# Side-chain preferences at a minibinder interface with PaaI

## The target and its site

The target was PaaI, a bacterial hydroxyphenylacetyl-CoA thioesterase. The site spanned its N-terminal region, a largely hydrophobic helix and the neighboring edge of a β-sheet. All structures were computed, and each change in binding reflects a model's assessment of that variant's interface rather than a measurement.

Target sequence: MFDRDTASKALGIELLDAGNGEATLRMRVTGDMLNGHAMTHGGYVFMLADTAFACACNSHGPVTVAAGADISFVRPTKAGDVLMAYAKERVTRGRSGLYDVTVTCEGDVVAEFRGRSRTIGERAS

Starting binder, 80 residues: SSEIDKLLDKAKDYILEGKFDEARETLKEAAKLDPYLAEFFEVLDKFYQKAKSDEGKRFVLSLIFKMFAALTGHEYYMPQ

Computed backbone of the complex, before any changes:
Amino acid sequence: MFDRDTASKALGIELLDAGNGEATLRMRVTGDMLNGHAMTHGGYVFMLADTAFACACNSHGPVTVAAGADISFVRPTKAGDVLMAYAKERVTRGRSGLYDVTVTCEGDVVAEFRGRSRTIGERAS
Amino acid sequence: SSEIDKLLDKAKDYILEGKFDEARETLKEAAKLDPYLAEFFEVLDKFYQKAKSDEGKRFVLSLIFKMFAALTGHEYYMPQ
């Protein structure tokens, strides 16, 4: 149903690497992403983290959906900043998975995201 | 809150049913109950206004829903 590549292109989100329950993404903050204080709206940071989570949890092949998430915004960013999102699988048990996404700017943590996943597609036997 | 949880469940059902305008209005109602949610609704709703296809509308509304759920600790299943 949803076309992730179209959304990623609209936001300037670049997939750098994905596989084995991990994903690395990048997004440059543009002026269009700023609030009235010239800081990045948290919604864009969330979109980056959620995309990284989706890439990581689907990197195994079987269709996997989101079952919940938490996000903490640690510090603001501004136009011109390059945000990196690092998604990492923490544990899988049956069809359930837990993933952390750390968003950084110049190595400093900008946000922490934890996603819970559920595999609904057929696994290879 | 229980009221926000009910609105999020309702919005999820509208999204899954393809009733996108109804979903948007329901998410807007939820945003009125919490200024923090309202801030993020304002940002993400701009993308809904630009979406021209059902797929684009579903994506944006699902993203707003997931954001609200994350901020409020609401549990759900949502196709990605």

Helices 3 and 4 of the binder lay against the target helix bearing G42, G43, Y44, F46, M47 and D50, while the binder's C-terminal tail ran along target strand residues V65 to G68. Each mutant was compared with its parent, the best design up to that point.

## The helical face

The F40H/V43A/L44E/F47I mutant was predicted to underperform its parent in binding. All four positions lay in binder helix 3, where F40 had covered target G42, G43 and F73, V43 had touched H41 and Y44, L44 had met M47, and F47 had reached L11, Y44 and M47. The mutant could not be placed reliably on the target. Losing both phenyl rings while introducing a charge beside target M47 may have disrupted this patch, but no single substitution could be blamed.

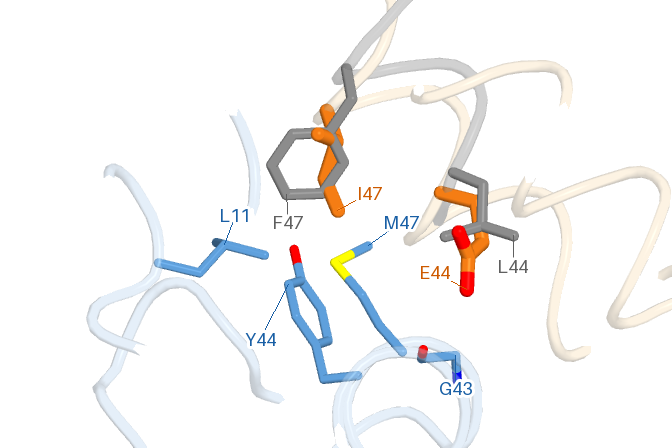
F47I and L44E near target L11, G43, Y44 and M47, with old side chains in gray, new ones in orange and target residues in blue. Dashes in these pictures mark polar contacts in a single prediction; a bond that most other predictions lack is treated as absent in the text.

L63V with A70I, both in helix 4, left predicted binding essentially unchanged. Binder V63 retained the leucine's contacts with target F46 and M47, and I70 met target F46 and A69 as the alanine had. Binder P79 gained target V65, while binder F40 and K66 lost target F73 and F46, respectively. The pair of branched hydrophobic residues seemed to be accommodated, and the parent was kept.

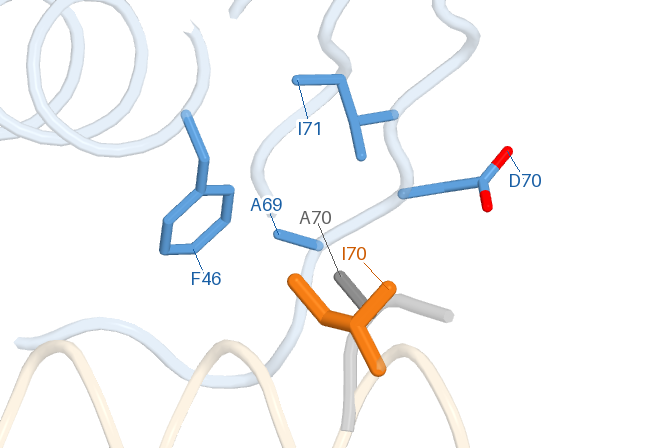
A70I beside target F46, A69, D70 and I71.

When L63F and A69P were evaluated together, the binder was predicted to bind far more weakly than the parent. Binder L63 had rested on target F46 and M47, whereas binder A69 had only grazed target A69, and the mutant yielded no dependable complex. Proline lacks the amide hydrogen that a helix needs, and phenylalanine may have crowded the interface, so either substitution could have been responsible.

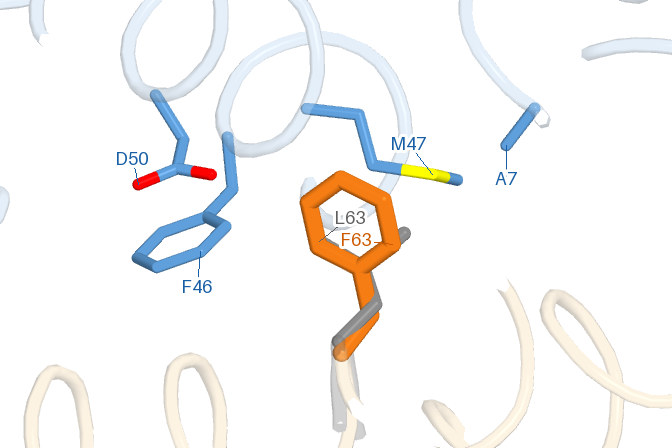
L63F among target A7, F46, M47 and D50.

## The tail and the start of helix 4

The predicted effect of Y77F on binding was neutral. This binder tail residue lay against target R118 with or without its hydroxyl, which suggested that the group contributed little. Binder F47 lost contact with target M47, and the substitution was not retained.

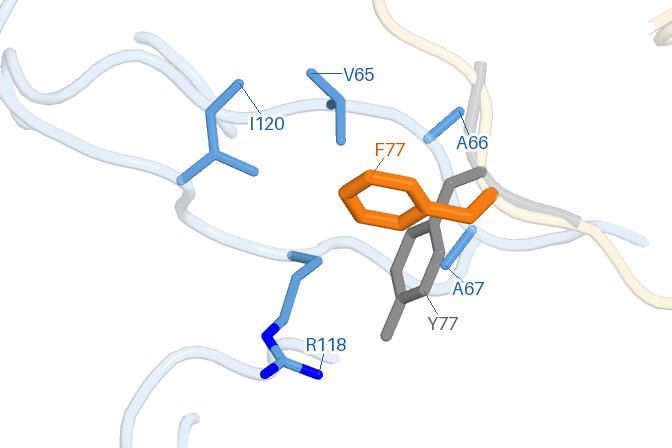
Y77F near target V65, A66, A67, R118 and I120.

E55H with M78L was neutral for modelled binding and was set aside. Early in helix 4, binder E55 had brushed target F2, and the histidine instead formed a hydrogen bond with target D3. In the tail, L78 preserved the methionine's hydrogen bond to target A66, as might be expected for a bond between main chains.

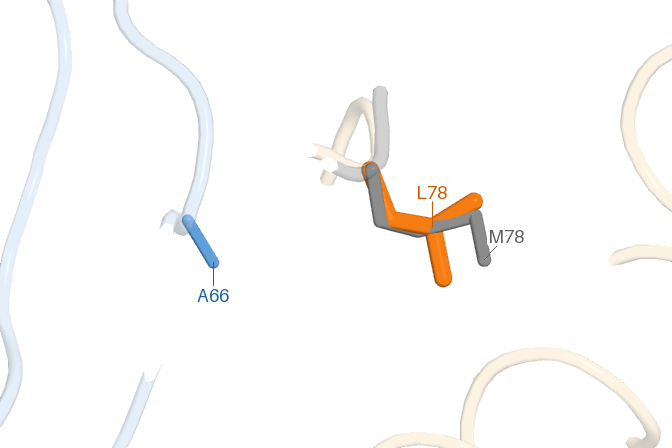
M78L beside target A66.

## Helix 3 and the rim of the site

The V43A mutant was predicted to outperform the parent in binding. The binder's valine had leaned on target H41 and Y44; alanine kept the H41 contact and formed a hydrogen bond to Y44 involving the backbone. Binder L44 also gained target Y44, binder K46 bonded to the backbone of target D32, and binder F59 reached target S8, although binder F47 lost target M47. The smaller side chain probably let helix 3 settle more closely, a benefit not evident in the earlier quadruple mutant. V43A was carried forward.

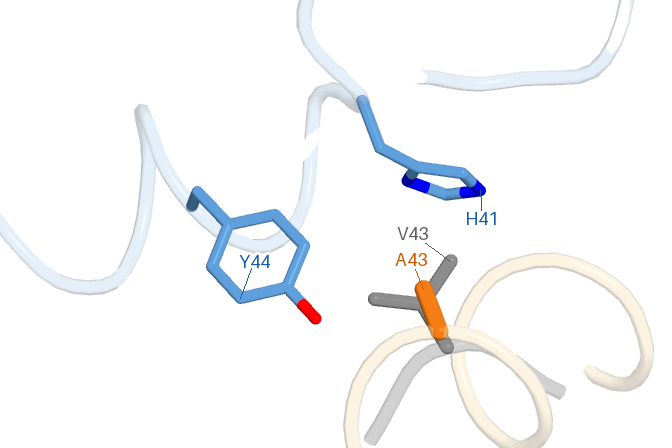
V43A against target H41 and Y44.

F47H with Q80N strengthened predicted binding. In helix 3, histidine maintained the phenylalanine's contacts with target L11 and Y44 and added a hydrogen bond to Y44, as a flat ring bearing polar atoms can. At the binder's C-terminus, Q80 had touched target V65, whereas the shorter N80 met target A54 and bonded to the backbone of T64. Either hydrogen bond could have contributed, and both substitutions entered the parent.

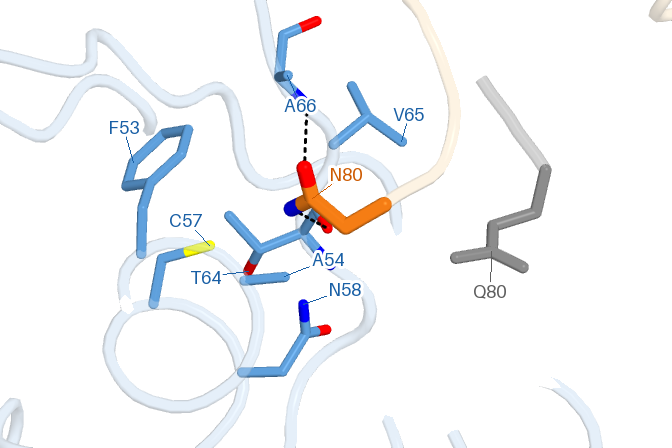
Q80N, with the old binder laid onto the new pose, near target F53, A54, C57, N58, T64, V65 and A66.

On evaluation, the R58W mutant was predicted to bind about as strongly as the parent. The arginine in binder helix 4 had no persistent partner on the target, while tryptophan lay against target F2. This aromatic contact at the target's N-terminus was apparently too peripheral to matter by itself, and R58 stayed.

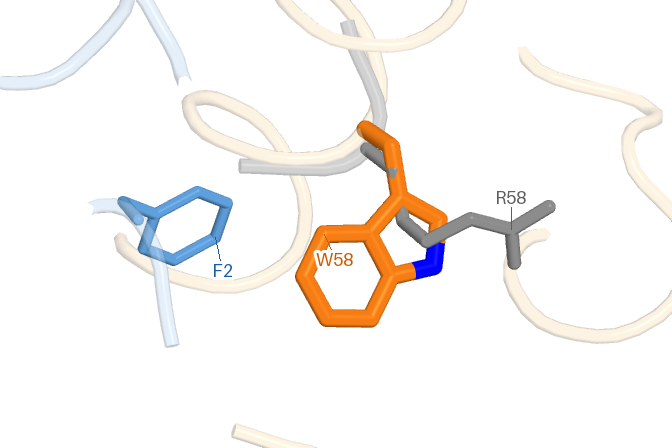
R58W beside target F2.

## The strand edge and the central helix

Judged against the parent, the effect of Y76F on computed binding was neutral. Like tyrosine, phenylalanine in the binder's tail covered target A66, A67 and G68 and kept the main-chain hydrogen bond to A67. Binder K66 also packed against target D50. The hydroxyl appeared dispensable, though the parent kept its tyrosine.

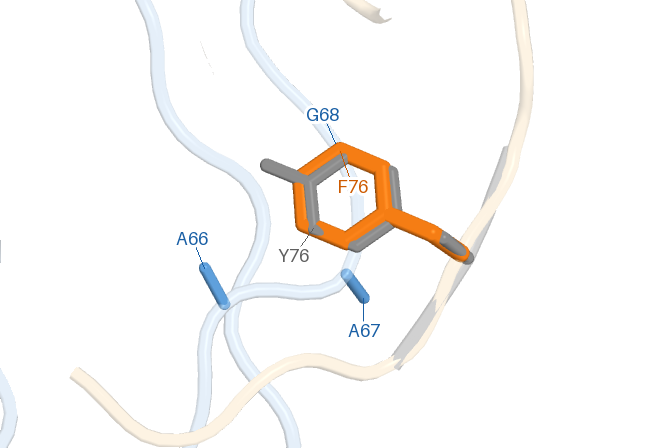
Y76F over target A66, A67 and G68.

A70I with Y76A was strongly unfavorable for predicted binding. Binder I70 again met target F46 and A69, but A76 only skimmed target A66 and A67, losing the G68 contact and the main-chain hydrogen bond. Binder F40 also lost target F73. Because A70I had been tolerated alongside L63V, removal of the ring was the likelier cause, though it was not tested alone. Alanine and glycine leave a shallow strand surface that a broad aromatic side chain can cover.

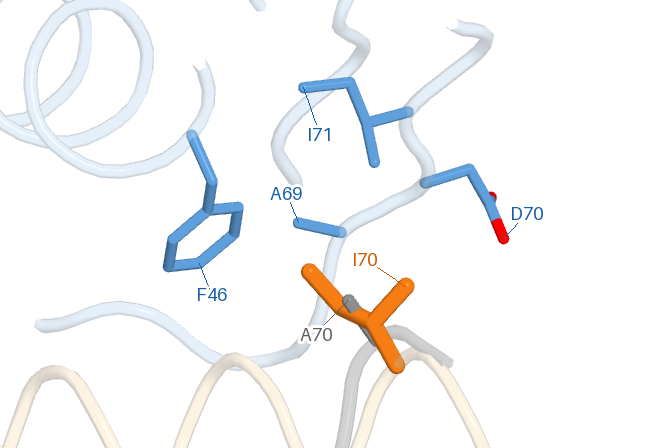
A70I near target F46, A69, D70 and I71.

The F40L/K66R mutant was predicted to fall far short of the parent in binding. Binder F40 had spanned target H41, G42, G43 and F73, but leucine reached only G42. In helix 4, R66 preserved the lysine's contact with target F46 and its salt bridge to D50. Binder F59 lost target S8 and M47, and binder N80 lost its bond to target T64. The diminished coverage pointed to a need for a ring over the target's glycines, although a cost from the bulkier arginine could not be excluded.

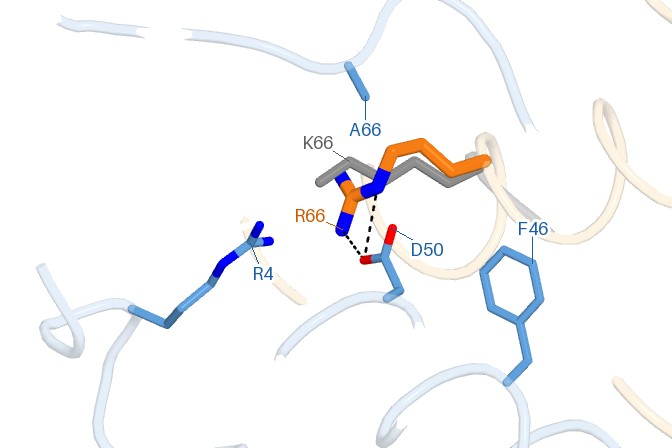
K66R among target R4, F46, D50 and A66.

## Helix 4 and the target's N-terminal region

G56V strengthened modelled binding and was adopted. Near the start of binder helix 4, glycine had scarcely reached target A7, whereas valine packed against it. A small hydrophobic group probably filled a gap there, and replacing a flexible glycine may also have steadied the helix.

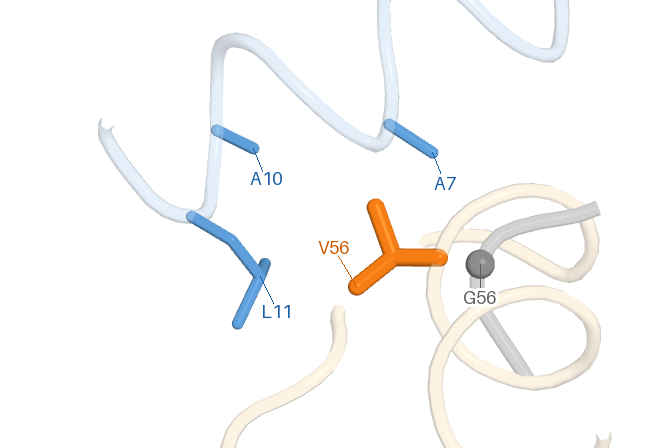
G56V facing target A7, A10 and L11.

L63N was evaluated next, and this binder was predicted to bind more weakly than the parent. Binder L63 had contacted target F46 and M47, while asparagine retained only M47, and binder L44 lost target G43. A polar amide was probably ill suited to these nonpolar neighbors, where valine had been tolerated in a double mutant. The leucine remained.

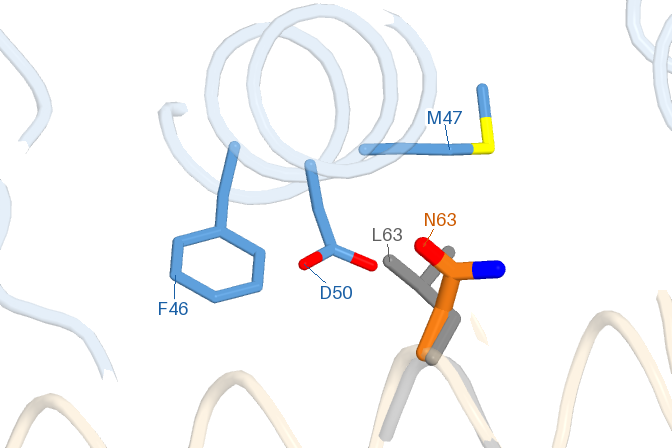
L63N near target F46, M47 and D50.

In the parent that now carried V56, the predicted effect of R58W on binding was neutral. Tryptophan touched target F2 and R4, where arginine had made no lasting contact, and binder F20, D54 and E55 also gathered around F2. However, binder V56 lost target A7, and binder Y76 lost its main-chain bond to target A67. The gains and losses may have offset each other, and the parent stood.

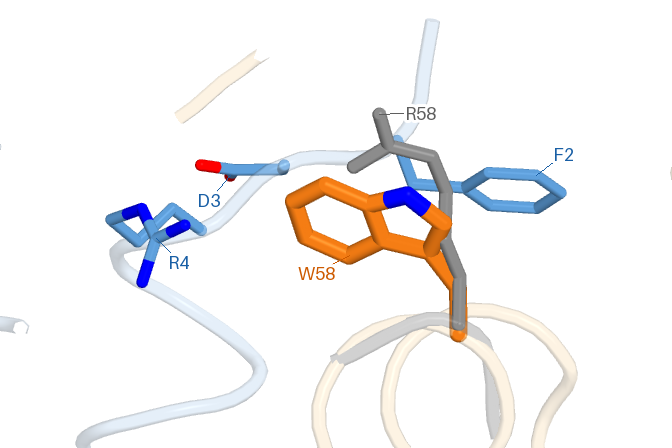
R58W beside target F2, D3 and R4.

## The tail and the surrounding helices

Y77F, made in the same parent, was neutral for predicted binding. Binder Y77 had by then contacted target V65, A67 and R118, and phenylalanine kept only A67. Binder E39 lost target H41, and binder P79 lost target V65. These contacts apparently carried little weight, and the substitution was not taken up.

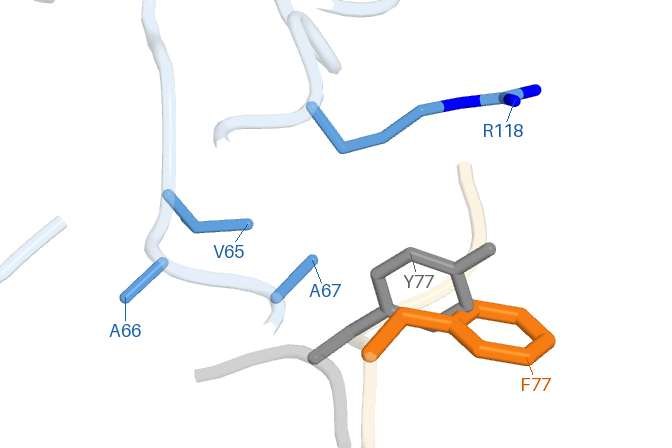
Y77F near target V65, A66, A67 and R118.

The F40Y/R58W/L63V/Y77E mutant was predicted to surpass the parent in binding, and all four substitutions were retained. Binder Y40 still covered target H41, G42 and G43 but no longer F73, and V63 kept target M47 but not F46. W58 engaged target F2 and R4, with the same surrounding gains and losses as in the preceding R58W mutant, and binder L44 lost target G43. In the tail, E77 kept target V65, gave up A67 and replaced the tyrosine's packing on R118 with a salt bridge. Since R58W alone had been neutral, this charge pairing was a plausible source of the gain, but Y77E was never isolated.

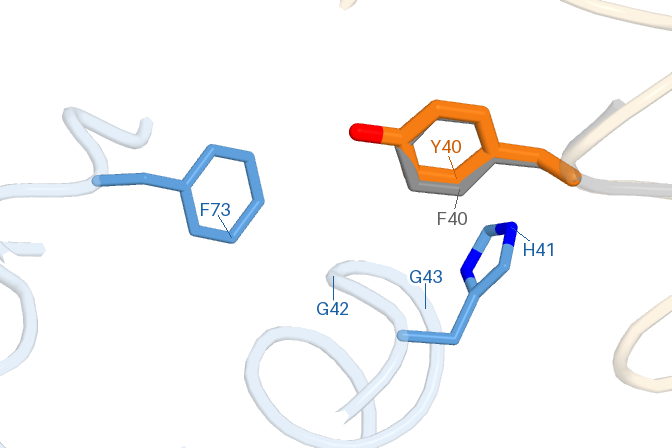
F40Y near target H41, G42, G43 and F73.

H74Q left computed binding about the same and was not kept. Neither residue at this binder loop position held a stable contact with the target. Binder Y76 regained its main-chain bond to target A67 without evident benefit.

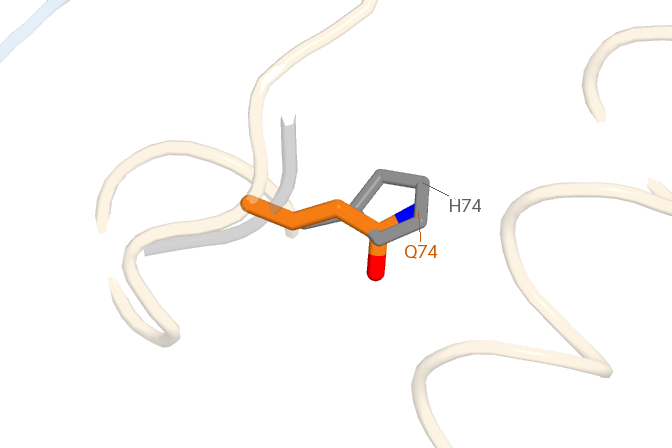
H74Q, with no target residue close enough to be drawn.

When M78I was evaluated, the binder was predicted to match the parent in strength, and methionine was retained. Isoleucine kept the tail's main-chain hydrogen bond to target A66, as leucine had. Binder K66 gained packing on target D50 and binder N80 a main-chain bond to target T64, but neither appeared to add much.

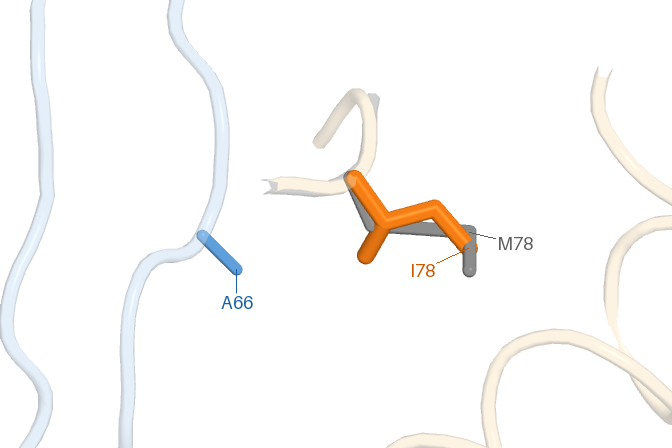
M78I beside target A66.

## The assembled interface

The best design carried F40Y, V43A, F47H, G56V, R58W, L63V, Y77E and Q80N. It was predicted to bind far better than the starting binder, and its interface was modelled with confidence.

Final binder: SSEIDKLLDKAKDYILEGKFDEARETLKEAAKLDPYLAEYFEALDKHYQKAKSDEVKWFVLSVIFKMFAALTGHEYEMPN

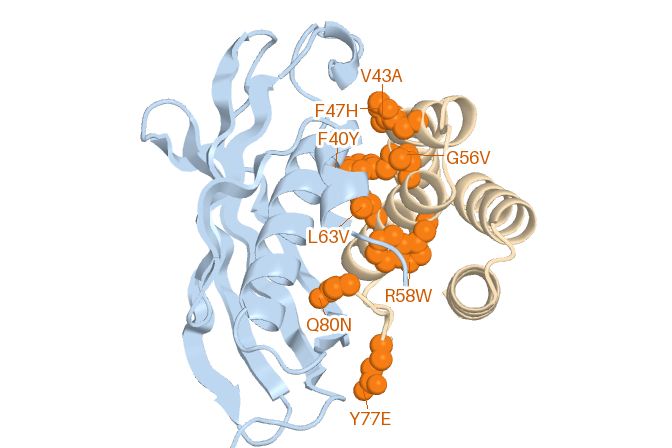
The whole final complex, with the target in pale blue, the binder in pale orange and side chains that differ from the start as orange spheres.

The predictions favored aromatic rings over the target's small residues, at binder position 40 for target G42 and G43 and at position 76 for target A66 to G68. Beside target Y44, they favored alanine at binder position 43 and, in a paired change, a hydrogen-bonding histidine at 47. Binder F59, leucine or valine at 63, M67 and A70 supplied the nonpolar face around target F46 and M47. Valine was preferred to glycine at binder position 56, although its contact with target A7 did not persist.

Around this core, the best design paired binder K66 with target D50 and binder E77 with target R118, and ended in an asparagine beside target A54. Binder position 78 bonded through its backbone and accepted methionine, leucine or isoleucine, while extra contacts with target F2 brought no predicted gain on their own.

The predictions argued against asparagine at binder position 63. With less certainty, because the substitutions came in combinations, they also argued against losing the ring at 40 or 76, remodelling the face of helix 3 all at once, and pairing a bulky residue at 63 with a proline in helix 4.